# Mutating a nanobody against a Helicobacter HP0495 family protein

The target, an HP0495 family protein or one domain of it: MRHIEGKPNIIYPCKWEFRIIGESQERLTTIIQELVQKPYNLIIKNHSSKGRFISMHLDVEVIDETERNSIYSALSSHPEVKMVL

The starting nanobody: QVQLQESGGGLVQAGGSLKLSCTASGLNLNNYEVGWFRQIARKKREFVASIIIAFDIINYLDSVKGRFIISRDDAKNTLYLQMNSLKPEDTAVYYCAASRSGGPGEDFEDADYWGQGTQVTVSS

Modelled complex:
């Protein structure tokens, strides 16, 4: 039994917001350009209180769960990406 | 069983302050982006504030910047929202939410876990 209720069923295609954490805006931007081969929007959100980390939001249309998971896996496996939410 | 439990809502005069709490059980908030949404009757939920706990990255809705302060107590697995200089337009049900994955919504409005909500009423 799921302990979580209220998360909606995902209807594809849809815009997906990935939340990506790293240490360098320039490096994250480059990594995303290399890994995402379709149009996207990238928004710089904020730095950590000590300035070491930055959060960026990547909005991209995904046609199905396989594409979503492929992008997630490519980003999260990159050594300079600290977390993908 | 995962649960987020809000508390600290109430009735306050404009210009006053309230501090909301959100205590988690069944999950470690340090693995999540956690935050606050609010909902006025017959309107969509509105993002208020969030923190990516492991990285101490905080975001605020523009209209609450400088008035609301998000914080946490890791030992109590609890998130706080200090609300100062309250205005009648801040009247809403405030929800705590926790997200570990992205989604179709902006600012994790489709979060994995939601609290039951706590009413905040600001009288003029």
């Amino acid at each position: 039994m799921r302990h979580i209720e209220g998360k909606p069923n995902i209807i594809y295609p849809c815009k997906w917001e990935f939340r990506i954490i790293g240490e360098s805006q320039e490096r994250l931007t480059t990594i995303i350009q290399e890994l995402v081969q379709k149009p996207y929007n990238l928004i710089i959100k904020n730095h950590s209180s000590k300035g070491r980390f930055i959060s960026m939001h990547l909005d991209v249309e995904v046609i199905d769960e396989t594409e979503r998971n492929s992008i997630y896996s490519a980003l999260s496996s990159h050594p300079e990406v600290k977390m993908v939410l | 069983q995962v649960q987020l439990q809000e508390s600290g809502g109430g009735l306050v005069q404009a210009g006053g302050s309230l501090k909301l709490s959100c205590t988690a059980s069944g999950l470690n908030l340090n693995n999540y982006e956690v935050g606050w949404f609010r909902q006025i009757a017959r309107k969509k939920r509105e993002f208020v504030a969030s923190i990516i706990i492991a990285f101490d990255i905080i975001n605020y809705l523009d209209s609450v910047k400088g008035r609301f302060i998000i914080s946490r107590d890791d030992a109590k697995n609890t998130l706080y929202l200090q609300m100062n200089s309250l205005k009648p337009e801040d009247t809403a049900v405030y929800y705590c939410a926790a997200s570990r994955s992205g989604g179709p919504g902006e600012d994790f409005e489709d979060a994995d876990y939601w609290g039951q909500g706590t009413q905040v009423t600001v009288s003029s």

The binding site lay mostly on the target's strands and adjoining loops. The nanobody's CDR2 loop covered a largely hydrophobic patch around target Ile21, Phe53 and Met83. CDR3 ran along target Lys15, Trp16 and Glu17, while Glu33 of CDR1 paired with target Arg19.

All structures and binding effects described here were computed, and none was measured. Residues are numbered sequentially along each chain, without an antibody numbering scheme. Every mutation was in the nanobody, and each mutant was made from, and compared with, the best design so far.

## F55Q and I57L

The predicted binding outlook for F55Q with I57L was strongly negative, and the starting design was kept. Nanobody Phe55 had rested against target Ile21, Phe53, Lys82 and Met83, with Ile57 filling the neighboring surface. The mutant could not be placed reliably on the target. A polar glutamine and a differently branched leucine may have suited this patch poorly.

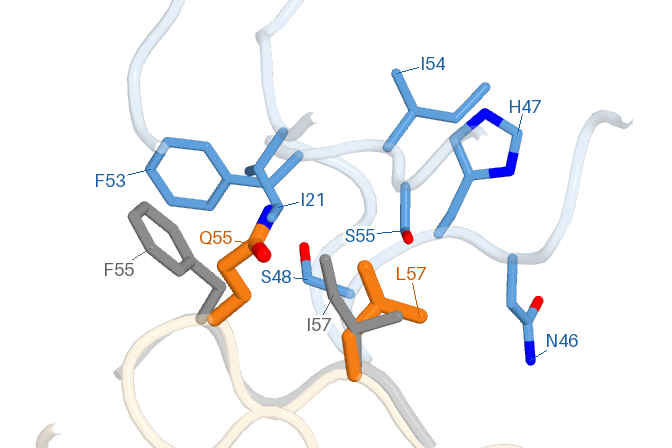
F55Q and I57L are overlaid on the earlier pose near target Ile21, Asn46 and Phe53, with old side chains gray, new ones orange and target residues blue. Only one of the repeated predictions is pictured each time, with dashes for its possible hydrogen bonds; the text goes by what most predictions agree on, which may be fewer bonds.

## G103S, E106G and D110Y

G103S, E106G and D110Y probably made a better binder, according to the prediction, and this mutant became the best design so far. Nanobody Asp110 had only grazed target Lys7, whereas Tyr110 lay against target Pro8 and Ile10. Ser103 preserved the backbone hydrogen bond to target Glu17, and Gly106 gave up a salt bridge to target Lys15. Nanobody Pro104 also reached target Ile10 and Cys14. The added nonpolar contact may have outweighed the loss of several polar interactions.

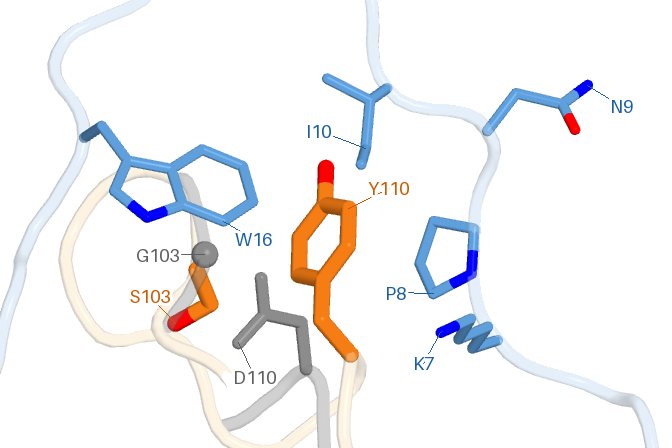
D110Y and G103S are shown with target Pro8, Ile10 and Trp16.

## S101V and S103A

For this nanobody, S101V with S103A was predicted to hinder binding, and the pair was dropped. Position 101 still only brushed target Leu85, and Ala103 kept the backbone bond to target Glu17. Two hydroxyl groups were gone, but the contacts offered no clear explanation.

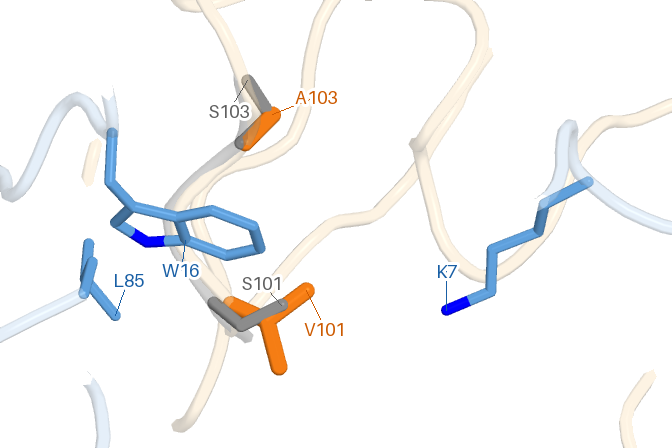
S103A and S101V are shown with target Lys7, Trp16 and Leu85.

## A54S and F108W

A54S with F108W was predicted to enhance affinity, and both were carried forward. Nanobody Ser54 made a faint new contact with target Met83, while Trp108 touched target Arg19 less than Phe108 had. Nanobody Ile57 regained an earlier contact with target Phe53. These small changes did little to explain the gain, which may have been indirect.

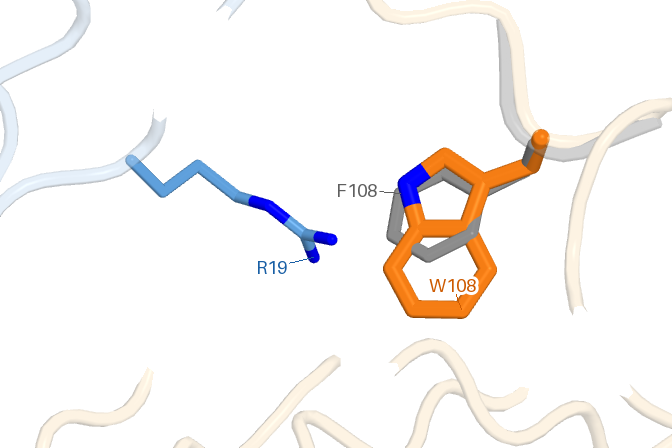
F108W is shown beside target Arg19.

## S99D and G105N

Predicted affinity improved with S99D and G105N, giving a new best design so far. Where nanobody Ser99 could offer target Arg19 only a hydrogen bond, Asp99 formed a salt bridge, joining Glu33 at the same positive group. Asn105 retained the backbone bond to target Lys15. Nanobody Ile52 lost contact with target Ile21, and Pro104 with target Ile10. The new charge pair was a plausible source of the gain, although neither mutation was tried alone.

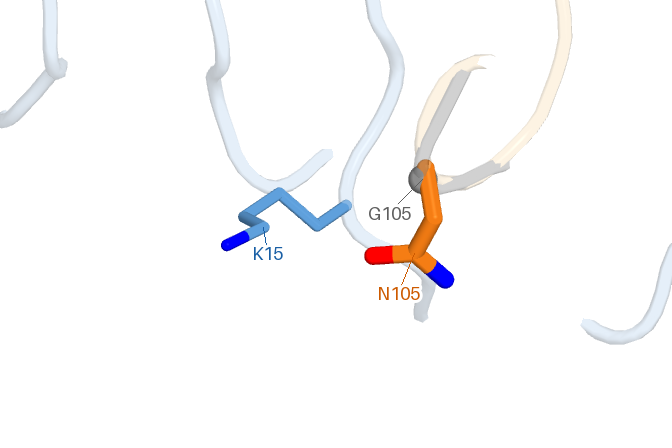
G105N is shown beside target Lys15.

## E33Q and D99Y

With E33Q and D99Y, the modelled interface was worse than that of the best design so far, and the mutant was set aside. Both salt bridges to target Arg19 disappeared: Gln33 offered a hydrogen bond instead, and Tyr99 leaned on the arginine. Neutral contacts apparently could not replace the two carboxylates.

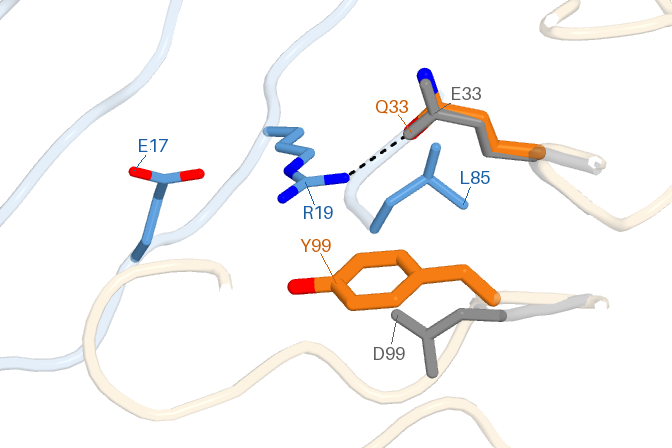
D99Y and E33Q are shown with target Glu17, Arg19 and Leu85.

## F55I, I57N and D99E

The computed outlook for F55I, I57N and D99E was very poor, and none was kept. Glu99 maintained the salt bridge to target Arg19, which pointed suspicion at CDR2. There, Ile55 no longer reached target Met83, and polar Asn57 lost the packing that isoleucine had made against target Ile21, Phe53 and Ser55. The backbone bond from nanobody Ile58 to target Asn46 also broke.

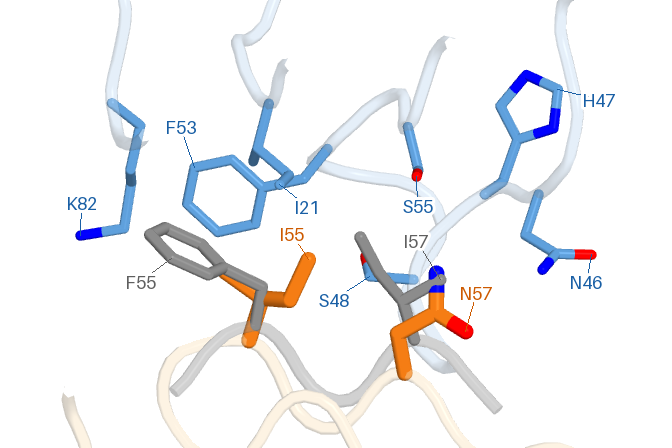
I57N and F55I are shown with target Ile21, Asn46, Phe53 and Lys82.

## Y32F, I52P and F55L

Y32F, I52P and F55L gave a much worse predicted binder with no dependable pose, and were discarded. Nanobody Tyr32 had made no lasting target contact, but Ile52 had rested on target Leu85. Proline may have distorted CDR2 just as leucine removed its aromatic ring at position 55.

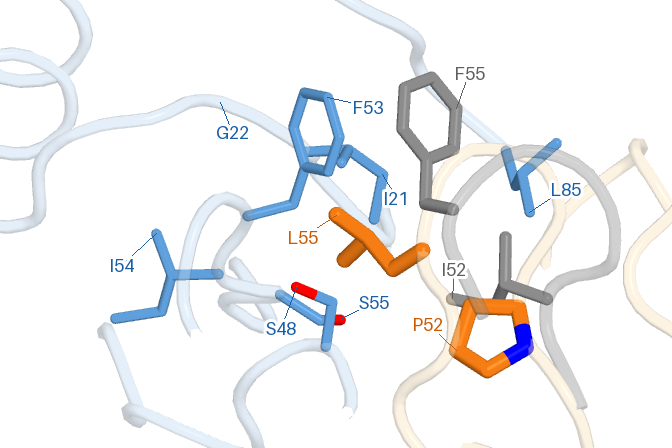
F55L and I52P are overlaid on the earlier pose near target Ile21, Phe53 and Leu85.

## E33D, D99H and E109F

Together, E33D, D99H and E109F were expected to hinder binding severely, and were rejected. The binding geometry became uncertain. The mutations shortened one acidic partner of target Arg19, removed the other, and put a bulky ring where nanobody Glu109 had met target Pro8. Any of these could have contributed.

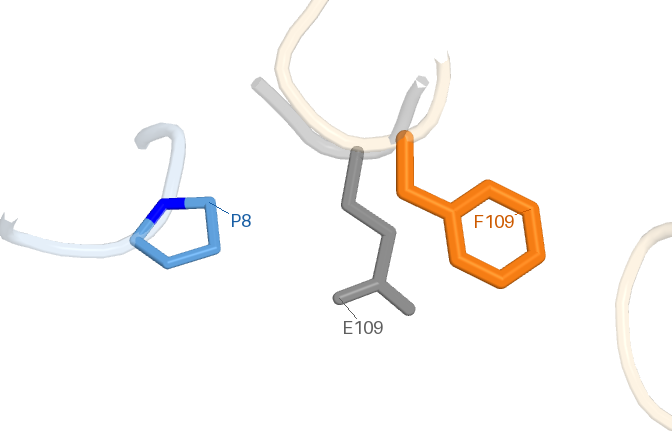
E109F is overlaid on the earlier pose beside target Pro8.

## I52W and D99W

I52W with D99W was predicted to reduce affinity sharply, and was not retained. Trp52 extended the old contact with target Leu85 to Arg19, Ile21 and Met83. Trp99, however, only skimmed target Arg19 and Leu85, and its position no longer supplied a salt bridge. Broader packing apparently did not compensate for the lost charge, or two large rings fitted poorly.

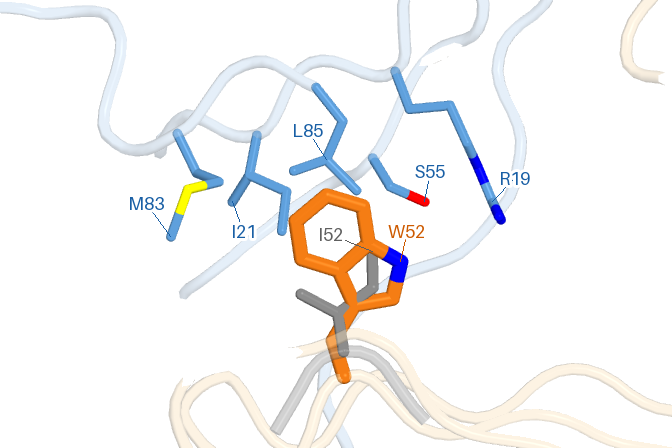
I52W is shown with target Arg19, Ile21, Met83 and Leu85.

## R100V and P104Y

Predicted affinity was badly compromised by R100V and P104Y, so both were dropped. Val100 lost the arginine's light contacts with target Val84 and Leu85. Tyr104 kept proline's partners, target Cys14 and Trp16, added Pro8 and Ile10, and hydrogen-bonded to the target backbone. However, the nanobody shifted, and its Asp99 parted from target Arg19 while its Glu109 paired there instead. Accommodating the tyrosine may have disturbed the wider fit.

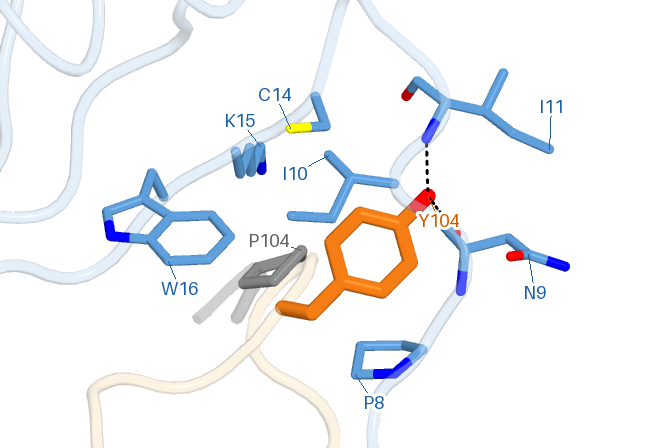
P104Y is shown with target Pro8, Ile10, Cys14 and Trp16.

## D99N and R100K

The interface predicted for D99N with R100K fell below that of the best design so far, which stayed in place. Lys100 kept arginine's charge and its light contacts with target Val84 and Leu85. Asn99, similar in size to aspartate but neutral, lost target Arg19 altogether. This suggested that the negative charge at position 99 mattered.

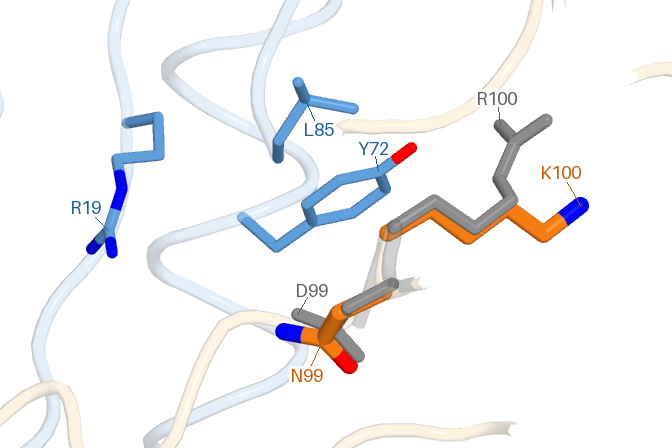
R100K and D99N are shown with target Arg19, Tyr72 and Leu85.

## S103G, P104I and N105G

The modelled binding outlook for S103G, P104I and N105G was strongly unfavorable, and the mutant was abandoned. Both backbone bonds, to target Glu17 and Lys15, survived, and Ile104 still met target Cys14 and Trp16. The contacts thus left the decline unexplained. Replacing a rigid proline and flanking the position with glycines may have made CDR3 too flexible.

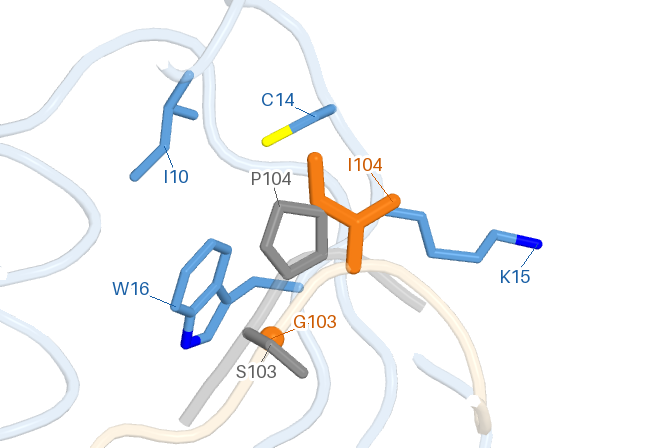
P104I and S103G are shown with target Cys14, Lys15 and Trp16.

## S101W, S103K and G106R

S101W, S103K and G106R produced a far weaker predicted binder and were discarded. Trp101 reached target Tyr72, Lys103 formed a salt bridge with target Glu17, and Arg106 paired with target Glu17 and Asp59. Yet Lys103 also sat near the positive target Arg19, and nanobody Ile58 lost its bond to target Asn46. Repulsion and added bulk may have outweighed the new salt bridges.

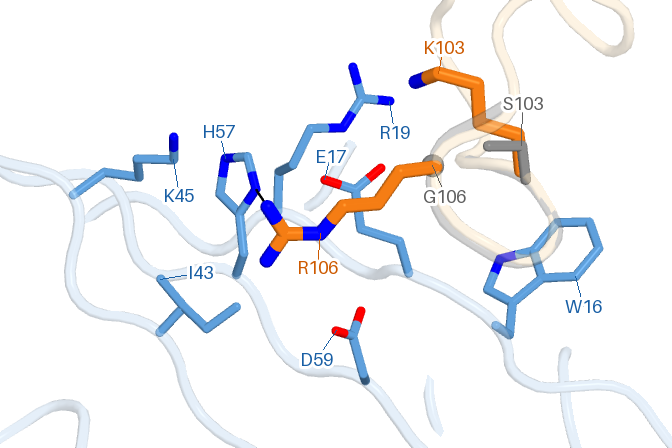
S103K and G106R are shown with target Glu17, Arg19 and Asp59.

## S103G and G106D

S103G with G106D was computed to hinder binding greatly, and neither was kept. Gly103 retained the backbone bond to target Glu17, but Asp106 pressed a negative charge against that same glutamate, which Gly106 had hardly touched. Repulsion was a plausible cause, perhaps compounded by the loss of Ser103.

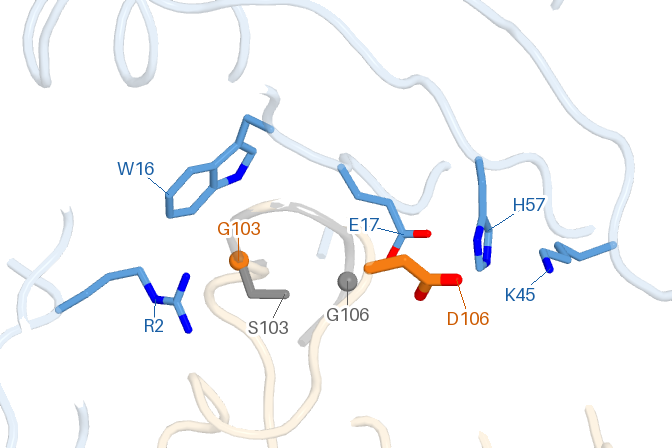
S103G and G106D are shown with target Trp16, Glu17 and Lys45.

## I52L, G102Q and Y110R

I52L, G102Q and Y110R were predicted to reduce affinity heavily, and were rejected. No convincing complex emerged. Arg110 replaced the ring that had covered target Pro8 and Ile10, Gln102 added bulk near target Trp16, and Leu52 reshaped the side chain facing target Leu85. Their separate effects could not be distinguished.

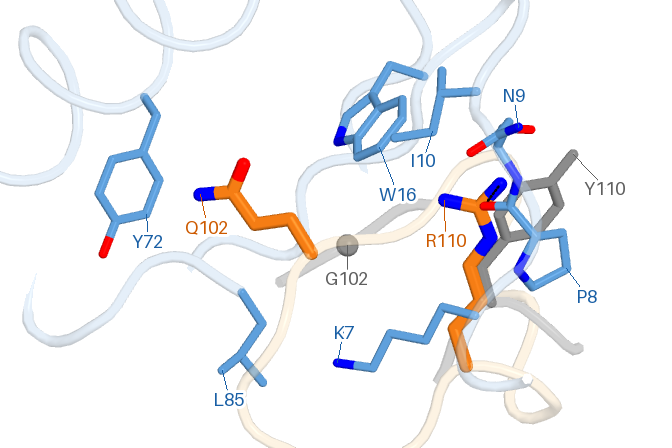
Y110R and G102Q are overlaid on the earlier pose near target Pro8, Ile10 and Trp16.

## S103G and N105G

Expected affinity was compromised by S103G and N105G, so these returns to the starting residues were dropped. Gly105 kept its backbone bond to target Lys15, but Gly103 lost its bond to target Glu17. The decline was milder than when P104I had accompanied the same pair, which supported a role for nanobody Pro104, possibly in stiffening the loop.

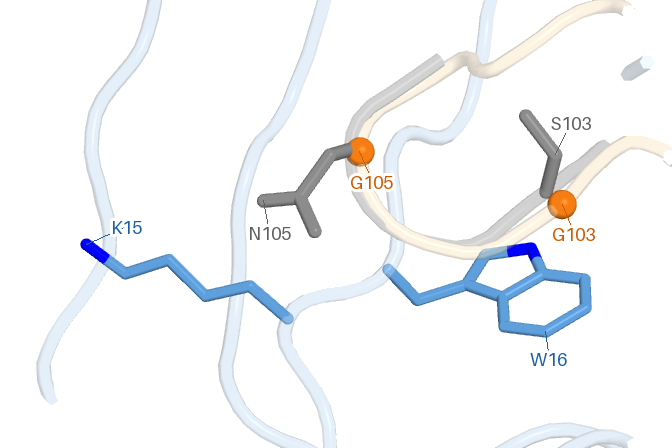
S103G and N105G are shown with target Lys15 and Trp16.

## F55L, P104V and G106Q

With F55L, P104V and G106Q, the predicted interface was far worse than that of the best design so far, and the mutant was discarded. Its position on the target was unresolved. It lacked both the phenyl ring that had covered target Ile21 and Phe53 and the proline beside target Trp16, and it added a side chain near target Glu17. Both loops may have lost their fit.

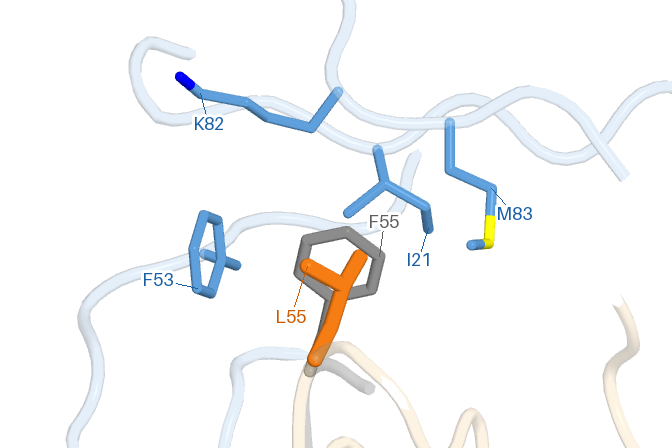
F55L is shown with target Ile21, Phe53, Lys82 and Met83.

## The resulting design

The best design overall carried A54S, S99D, G103S, G105N, E106G, F108W and D110Y. It was predicted to bind far better than the starting nanobody, and its interface was modelled with confidence.

Its sequence: QVQLQESGGGLVQAGGSLKLSCTASGLNLNNYEVGWFRQIARKKREFVASIIISFDIINYLDSVKGRFIISRDDAKNTLYLQMNSLKPEDTAVYYCAADRSGSPNGDWEYADYWGQGTQVTVSS

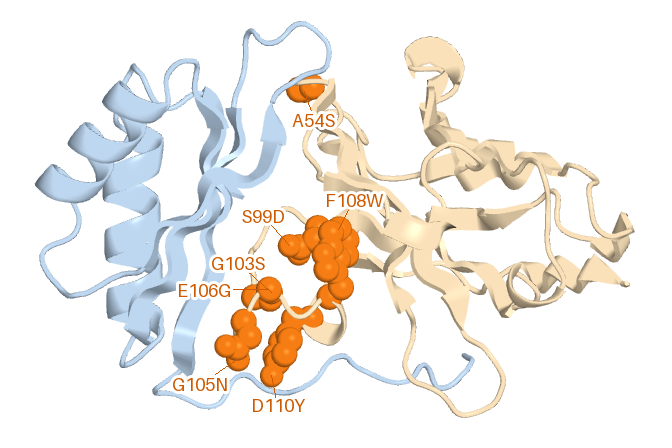
The final complex is shown with the target pale blue, the nanobody pale orange and the mutated side chains as orange spheres.

## What the target wants from a binder

Because mutations came in groups, these preferences were inferences. In CDR2, the predictions favored aromatic Phe55 and branched Ile57 over the patch around target Ile21 and Phe53, with Ile52 against target Leu85. Nanobody Asp56, Ile58 and Asn59 added hydrogen bonds to target Ser49 and Asn46. At target Arg19, they favored two acidic partners, Glu33 and Asp99.

In CDR3, they favored Ser103 and Asn105 bonding through their backbones to target Glu17 and Lys15, with rigid Pro104 between them against target Cys14 and Trp16. Position 106 did best as glycine. Aromatic Tyr110 suited target Pro8 and Ile10, while Asp112 paired with target Lys7.

The predictions disfavored mutants that replaced Phe55 or Pro104, removed the acids facing target Arg19, put glycine back at position 103, or brought like charges near target Glu17 or Arg19. Larger side chains often made additional contacts without improving predicted binding.